The target is a cupin domain-containing protein from Micrococcales.

Target sequence: MRVVTLPRRRIEAFASSGVVMDFLPTVTGGRTGVRLARIDAGGTLGRHRAPTRQMFAVVEGTGVVSTTGYPDVVVGVGQAVLWEPGEDHETRAGTAMLVAVVELDGDLELGPEHVLGEVPGPS

Starting minibinder sequence: SKEEDELYEKFGLGPDMSSKEKEKIAKEFLKTLLNFYEEIKKEDPERAKRFAKNPLNLLQAPVLIEYLKDKDPELVEKVLKEIPEVKEYIKSQ

In silico complex, binder last:
């Protein structure tokens, strides 16, 4: 399990105005499925095993993800959770959530802008 | 600024977002951290400690606290009071 950031940029090309775009990592190769999950405040996306690599990109709201073998993590707008195949996980919404759920058997292109900075901790 | 860089790096809260949007997202994150900490603590105090000590939660909390201390001091004070792991981490900085 990893948590990454999603770059957010103003779009001014093509005479655009009032547009801000979240850039999810590019998916290459393999089969890709994309879904949108809407979770009411206090709702739960019940624990299940990731059948393939999964990106859980938060578009709106904030919640807690629980992955077996890992401490629980707060995730919100501008962040995505990456699960590897076989990881059991559950999401509990703090506020109402809108999430882009991307399941893939190919690769994710993670650039420097998607990597969380090194997390200083007790060492 | 360092605060602005960390907000962008950790939350995607960059210069293209309004201050109002940034504040809303920051508050939602801290409120979610606090509410789930309190809920978990009632059932499993050791799990609550692990939740609060999680490097992703713990390292993000100081950035949000610094950002919100003048914008929502009541929420900041409540988080520091109710989650000793966050308070202790900030003191060790």
């Amino acid at each position: 399990m990893r948590v990454v950031t999603l770059p957010r940029r103003r779009i001014e090309a093509f005479a655009s105005s009032g547009v801000v775009m979240d850039f999810l990592p590019t998916v290459t190769g393999g089969r890709t499925g994309v879904r949108l999950a809407r979770i009411d405040a206090g709702g739960t996306l019940g624990r299940h095993r990731a059948p393939t690599r999964q990106m859980f990109a938060v578009v709106e709201g904030t919640g807690v993800v629980s992955t077996t073998g890992y401490p629980d993590v707060v995730v919100g707008v501008g962040q995505a959770v990456l699960w590897e195949p076989g990881e059991d996980h559950e999401t509990r919404a703090g506020t109402a959530m809108l999430v882009a759920v991307v399941e893939l058997d190919g690769d994710l292109e993670l650039g420097p802008e998607h990597v969380l900075g090194e997390v200083p901790g007790p060492s | 600024s360092k605060e602005e860089d960390e907000l962008y790096e950790k939350f995607g809260l960059g210069p293209d977002m309004s201050s109002k949007e940034k504040e809303k997202i920051a508050k939602e994150f801290l409120k979610t951290l606090l509410n789930f900490y309190e809920e978990i603590k009632k059932e499993d105090p050791e799990r609550a400690k692990r939740f609060a000590k999680n490097p992703l939660n713990l390292l993000q909390a100081p950035v949000l606290i610094e950002y919100l201390k003048d914008k929502d001091p009541e929420l900041v004070e409540k988080v520091l009071k109710e989650i000793p792991e966050v308070k202790e981490y900030i003191k060790s900085q």

All structures and effects described here come from computation, not from experiment.

The first step combines F36E, R47H and N57W. Binder F36, in helix 2, lies against target V64, R92, A93 and G94. Binder R47, in helix 3, forms a salt bridge with target D72 and a hydrogen bond with S66, close to the target's own R47. Binder N57, in helix 4, hydrogen-bonds to the target backbone at D72 and V74. The variant's predicted affinity falls sharply, and it can no longer be placed reliably on the target. Disturbing nonpolar packing and polar bonds together is a likely cause, though no single mutation can be blamed.

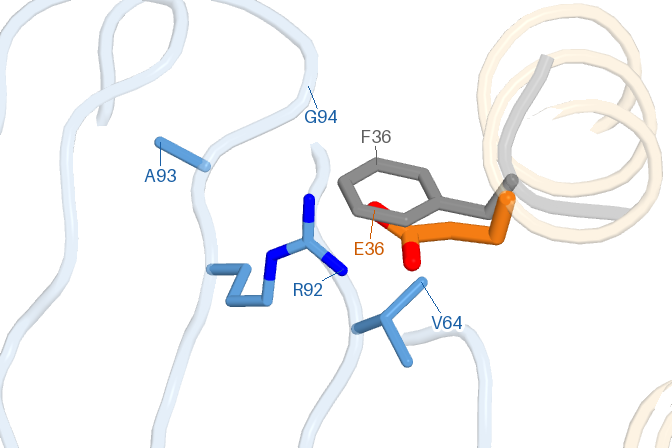
F36E overlaid on the earlier pose, with the old side chain gray, the new one orange and target V64, R92, A93 and G94 blue. Here and below, any dashes link polar atoms that lie close in one sampled model; some don't hold up in repeat predictions, and the text doesn't count them.

The next step returns to the starting design with R47Q, F51M and P55D. Binder R47 pairs with target D72, F51 in helix 3 covers target V64, D72 and V74, and P55 in helix 4 has no lasting partner. These mutations greatly weaken predicted binding. The modelled complex is too uncertain to show new contacts, but glutamine cannot keep the salt bridge, which may contribute.

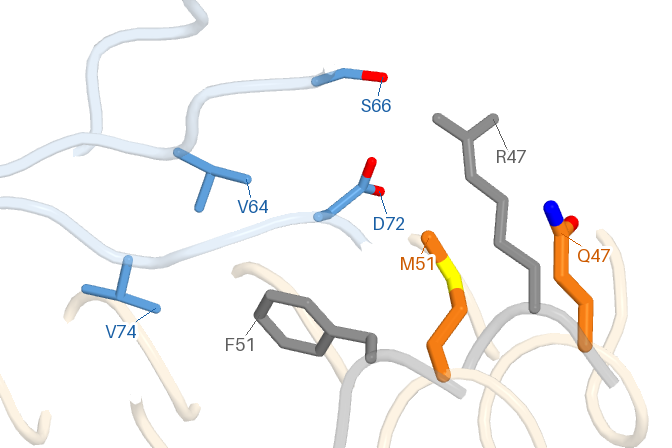
F51M and R47Q overlaid on the earlier pose, with target V64, S66, D72 and V74.

E9Y, F11T and N54K follow. In binder helix 1, the E9 backbone bonds to target T5, and F11 grazes the surface around target Q79. Binder loop residue N54 rests on target P71 and bonds to the D72 backbone. This binder is predicted to fall far short of the current lead. Y9 only brushes the target, T11 makes a backbone bond to Q79, and K54 keeps P71 but loses the bond to D72. These modest changes do not readily explain so large a loss.

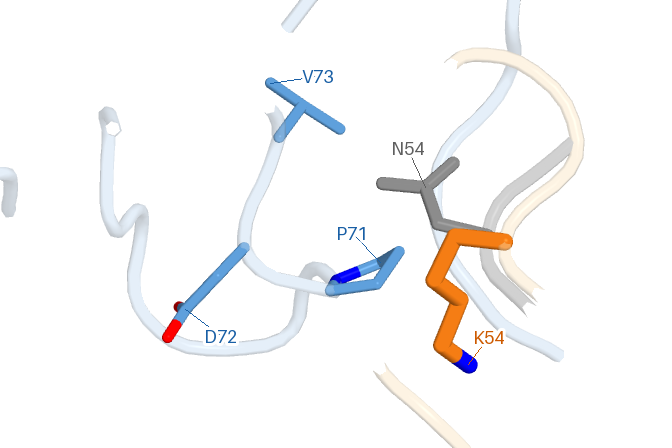
N54K beside target P71, D72 and V73.

K10Y changes a helix 1 residue whose backbone bonds to target Q79. The predicted consequence is roughly preserved binding. Tyrosine keeps that bond, which needs no particular side chain, and adds packing against target L116 without clear benefit. The starting design remains the current lead.

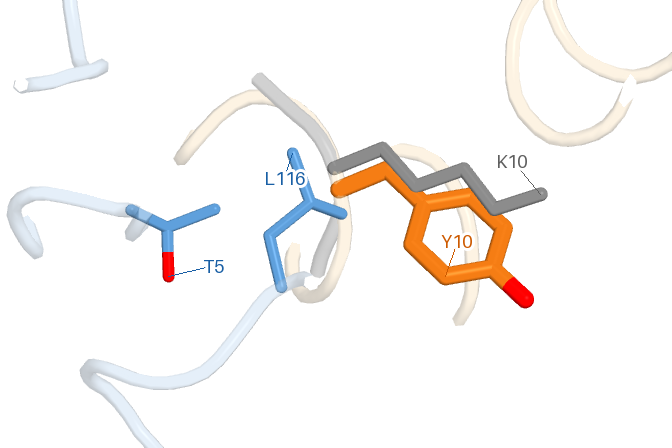
K10Y beside target T5 and L116.

G12A adds a methyl group to a binder loop residue that just grazes target R8. Predicted affinity increases, and the variant becomes the current lead. Alanine lightly touches target R8 and V77, too little to explain the gain with any confidence.

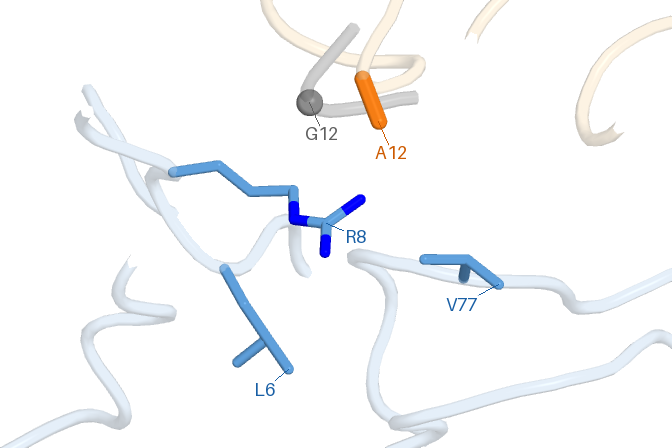
G12A beside target L6, R8 and V77.

F11W, E28A and P55K are then made together. In the current lead, binder F11 contacts target L116, E28 in helix 2 contacts target T95, and P55 contacts target P120. The combination weakens predicted binding. W11 now lies against target V3, T5 and Q79, but A28 hardly reaches the target, K55 has no stable partner, and the salt bridge from binder K24 to target E60 disappears. These losses may outweigh whatever the larger ring adds.

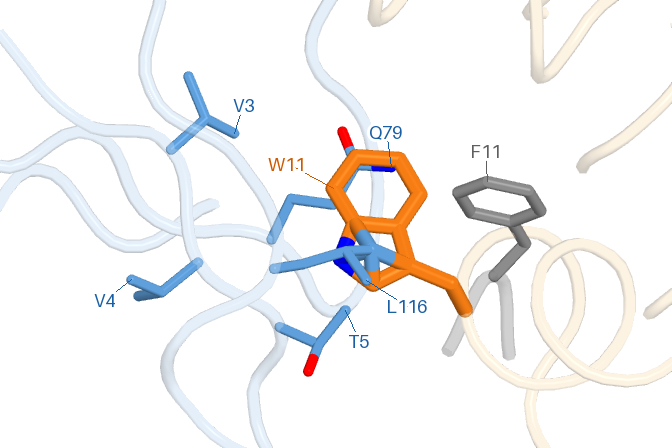
F11W beside target V3, T5, Q79 and L116.

Another step joins K10N, D16Y and E28S. Binder K10 touches target T5 and bonds to the V115 backbone, loop residue D16 touches target R9 and bonds to R10, and E28 rests on target T95. The variant is predicted to underperform the current lead. N10 loses its contacts, S28 bonds to target T62, and Y16 spreads onto target R8 and V20 but gives up the side-chain bond to the R10 backbone. The K24 salt bridge is lost again, so added packing perhaps fails to repay lost polar contacts.

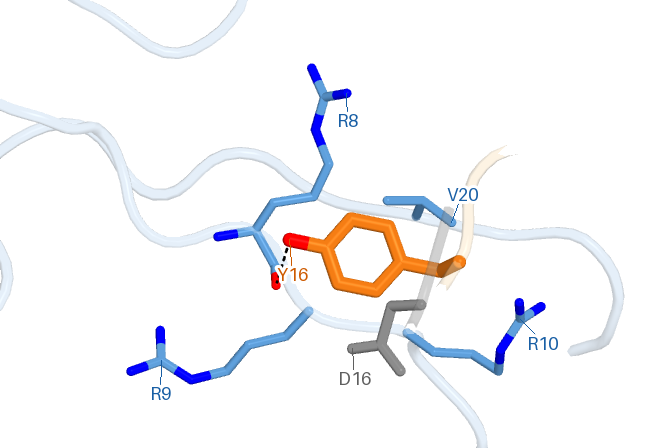
D16Y beside target R8, R9, R10 and V20.

A12G restores the loop glycine, alongside E43K in helix 2 and L64F in helix 4. Binder A12 skims target R8 and V77, while E43 and L64 make no persistent contact. The predicted consequence is strengthened binding, and this becomes the current lead. None of the new residues steadily touches the target, so contacts offer no explanation. Only E43K and L64F now differ from the start, suggesting that one or both help indirectly, perhaps through charge or helix packing.

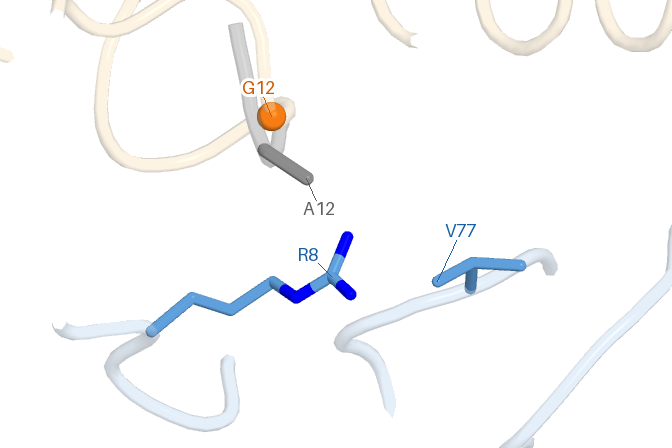
A12G beside target R8 and V77.

F51H alters the helix 3 ring that now covers target V64, D72, V73 and V74. The variant's predicted affinity decreases. Histidine stays against V64 and D72 and gains a bond to the D72 backbone, but leaves V73 and V74, while binder F36 slips off target R92 and G94. A polar ring probably suits this valine-rich patch poorly.

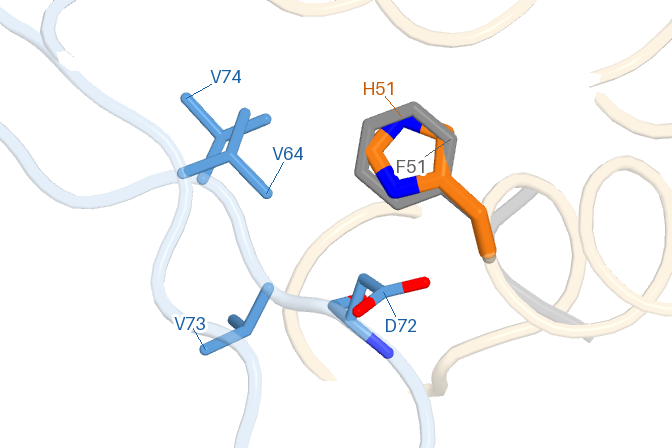
F51H beside target V64, D72, V73 and V74.

F51M puts a flexible side chain in place of the same ring on the same valine patch. It leaves predicted binding about unchanged and is not carried forward. Methionine also keeps only target V64 and D72, so histidine's penalty more likely reflects polarity than reduced coverage. The result also points toward R47Q, P55D or the combination as the source of the loss in the second step.

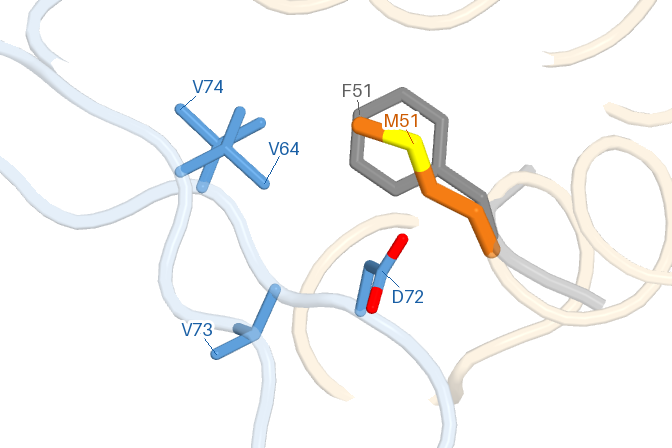
F51M beside target V64, D72, V73 and V74.

P62K replaces a proline in binder helix 4 that has no regular target contact. This binder is predicted to outbind the current lead and takes its place. Lysine also stays clear of the target, but hydrogen bonds appear from the binder K10 backbone to target T5 and from binder Q60 to the target V74 backbone, while some contacts with target P71 and V73 lapse. Proline lacks the amide hydrogen that helices use, so its removal may let helix 4 settle more favorably.

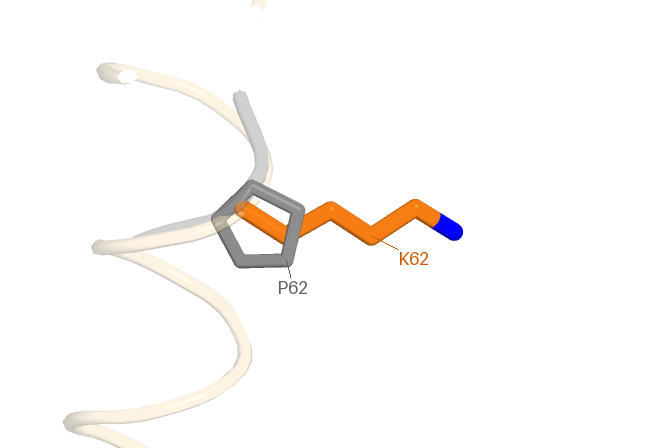
P62K, with no target residue near enough to draw.

M17Y, L33A and R50K come next. Binder loop residue M17 lies on target R8 and V20, L33 in helix 2 meets target V74, and R50 in helix 3 skims target P71. The predicted consequence is roughly preserved binding, and the current lead stands. Y17 keeps only R8, A33 scarcely reaches V74, and K50 remains peripheral. Gains elsewhere, including a salt bridge from binder E21 to target R8, may offset the lost packing.

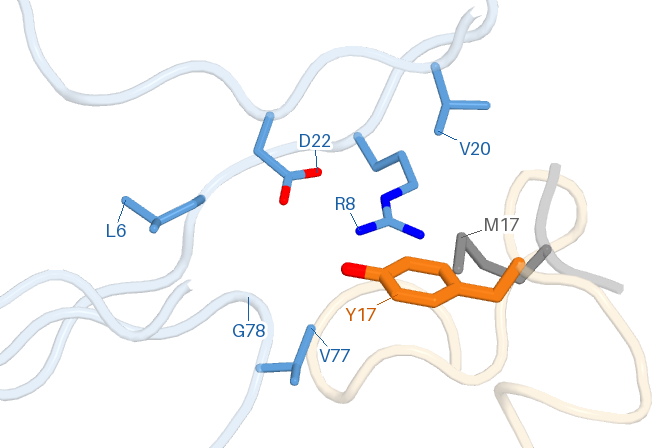
M17Y with nearby target residues, including R8 and V20.

N57L replaces the helix 4 amide that bonds to the backbone of target D72 and V74 and touches V73. Predicted affinity decreases. Leucine makes only glancing contact with V74, and binder F36, F51 and N54 lose contacts too. Although similar in size, leucine has no side-chain donor or acceptor, which this exposed stretch of target backbone appears to need.

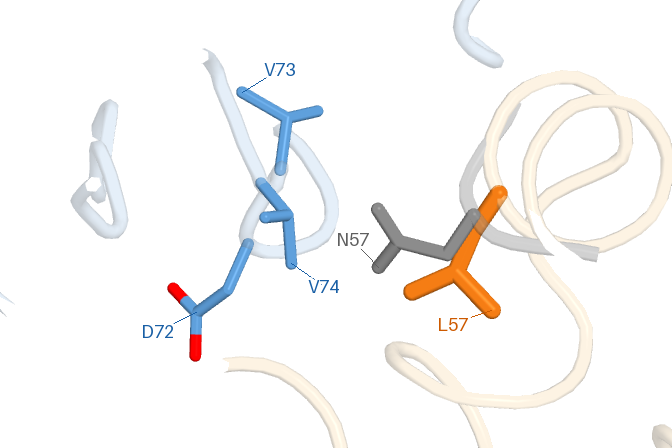
N57L beside target D72, V73 and V74.

N54W enlarges the loop residue that rests on target P71 and bonds to the D72 backbone. It weakens predicted binding. Tryptophan reaches target P71, V73, V119 and P120, but the D72 bond goes, as do the bonds gained with P62K. The bulky ring may nudge the binder out of its preferred position.

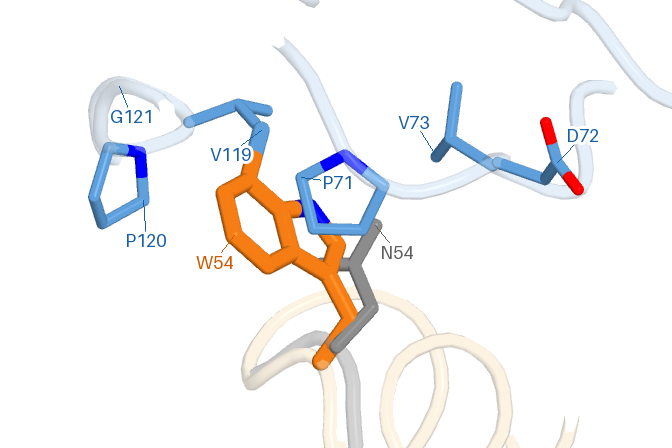
N54W beside target P71, D72, V73, V119 and P120.

R47F removes the helix 3 charge that pairs with target D72, bonds to S66 and sits near the target's R47. The binder is predicted to underperform the current lead. Phenylalanine merely leans on D72. Any relief of repulsion between the arginines seems too small to repay the lost polar interactions.

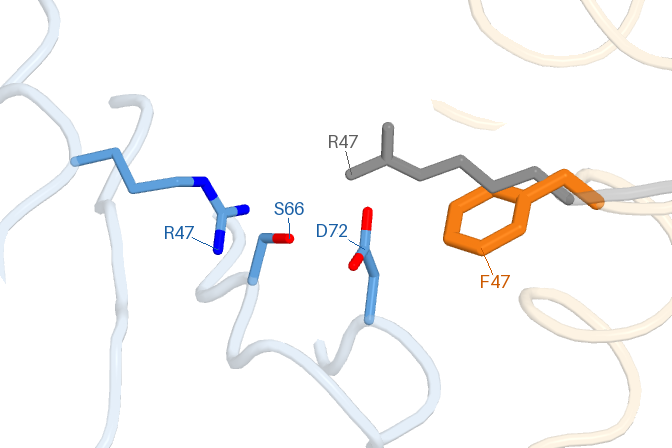
Binder R47F beside target R47, S66 and D72.

E39A shortens the helix 2 residue that forms a salt bridge with target R92. The predicted consequence is essentially preserved binding, and the mutation is not kept. Alanine has no stable contact, so the bridge seems to contribute little, as is common when water competes for the charges.

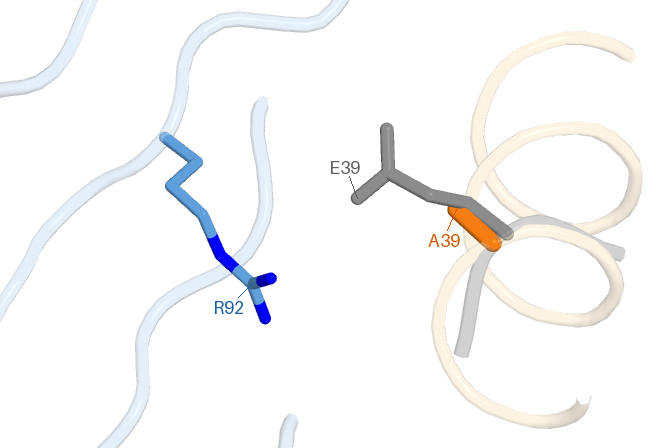
E39A beside target R92.

N54G removes the loop side chain that touches target P71 and bonds to the D72 backbone. Predicted affinity is about maintained, and the current lead stays. Glycine only grazes P71, and binder R47 also loses its bond to target S66. Neither hydrogen bond seems essential, which suggests that N54W suffers from bulk and R47F mainly from losing the salt bridge.

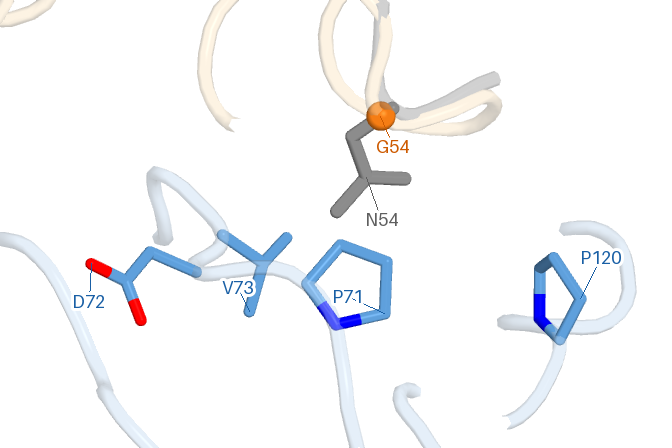
N54G beside target P71, D72, V73 and P120.

The best design overall carries E43K, P62K and L64F. It is predicted to bind far better than the starting design, and its interface is modelled with confidence.

Final sequence: SKEEDELYEKFGLGPDMSSKEKEKIAKEFLKTLLNFYEEIKKKDPERAKRFAKNPLNLLQAKVFIEYLKDKDPELVEKVLKEIPEVKEYIKSQ

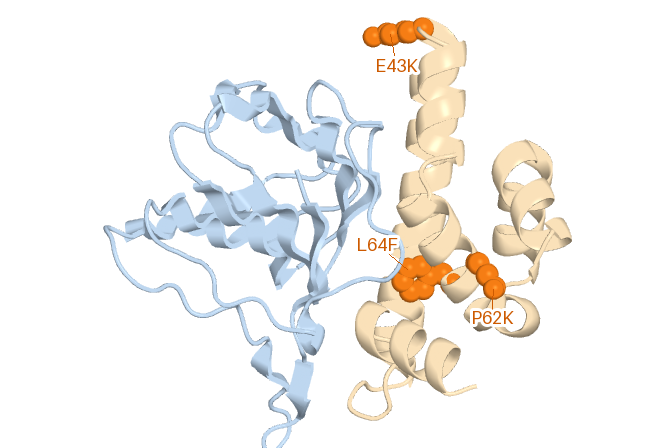
The final complex, with the target pale blue, the binder pale orange and the side chains of E43K, P62K and L64F as orange spheres.

The predictions favor a binder that covers the target's V64 and V74 patch with nonpolar side chains while satisfying the polar groups beside it. Binder F29, T32, L33, F36 and F51 supply the cover, and position 51 accepts phenylalanine or methionine. The best-supported polar contacts are those of binder N57 with the backbone of target D72 and V74, and of positively charged binder R47 with target D72. Binder K10, D16, K24, E28 and Q60 extend the interface, although their individual importance is unresolved, while the side chains of E39 and N54 each appear dispensable.

The predictions disfavor histidine at binder position 51, nonpolar replacements at 47 or 57, and a bulky ring at 54, even where these add contacts. They also favor looking beyond the interface, since lysine in place of the helix 4 proline at 62, and the E43K and L64F pair, improve modelled binding without any steady contact with the target.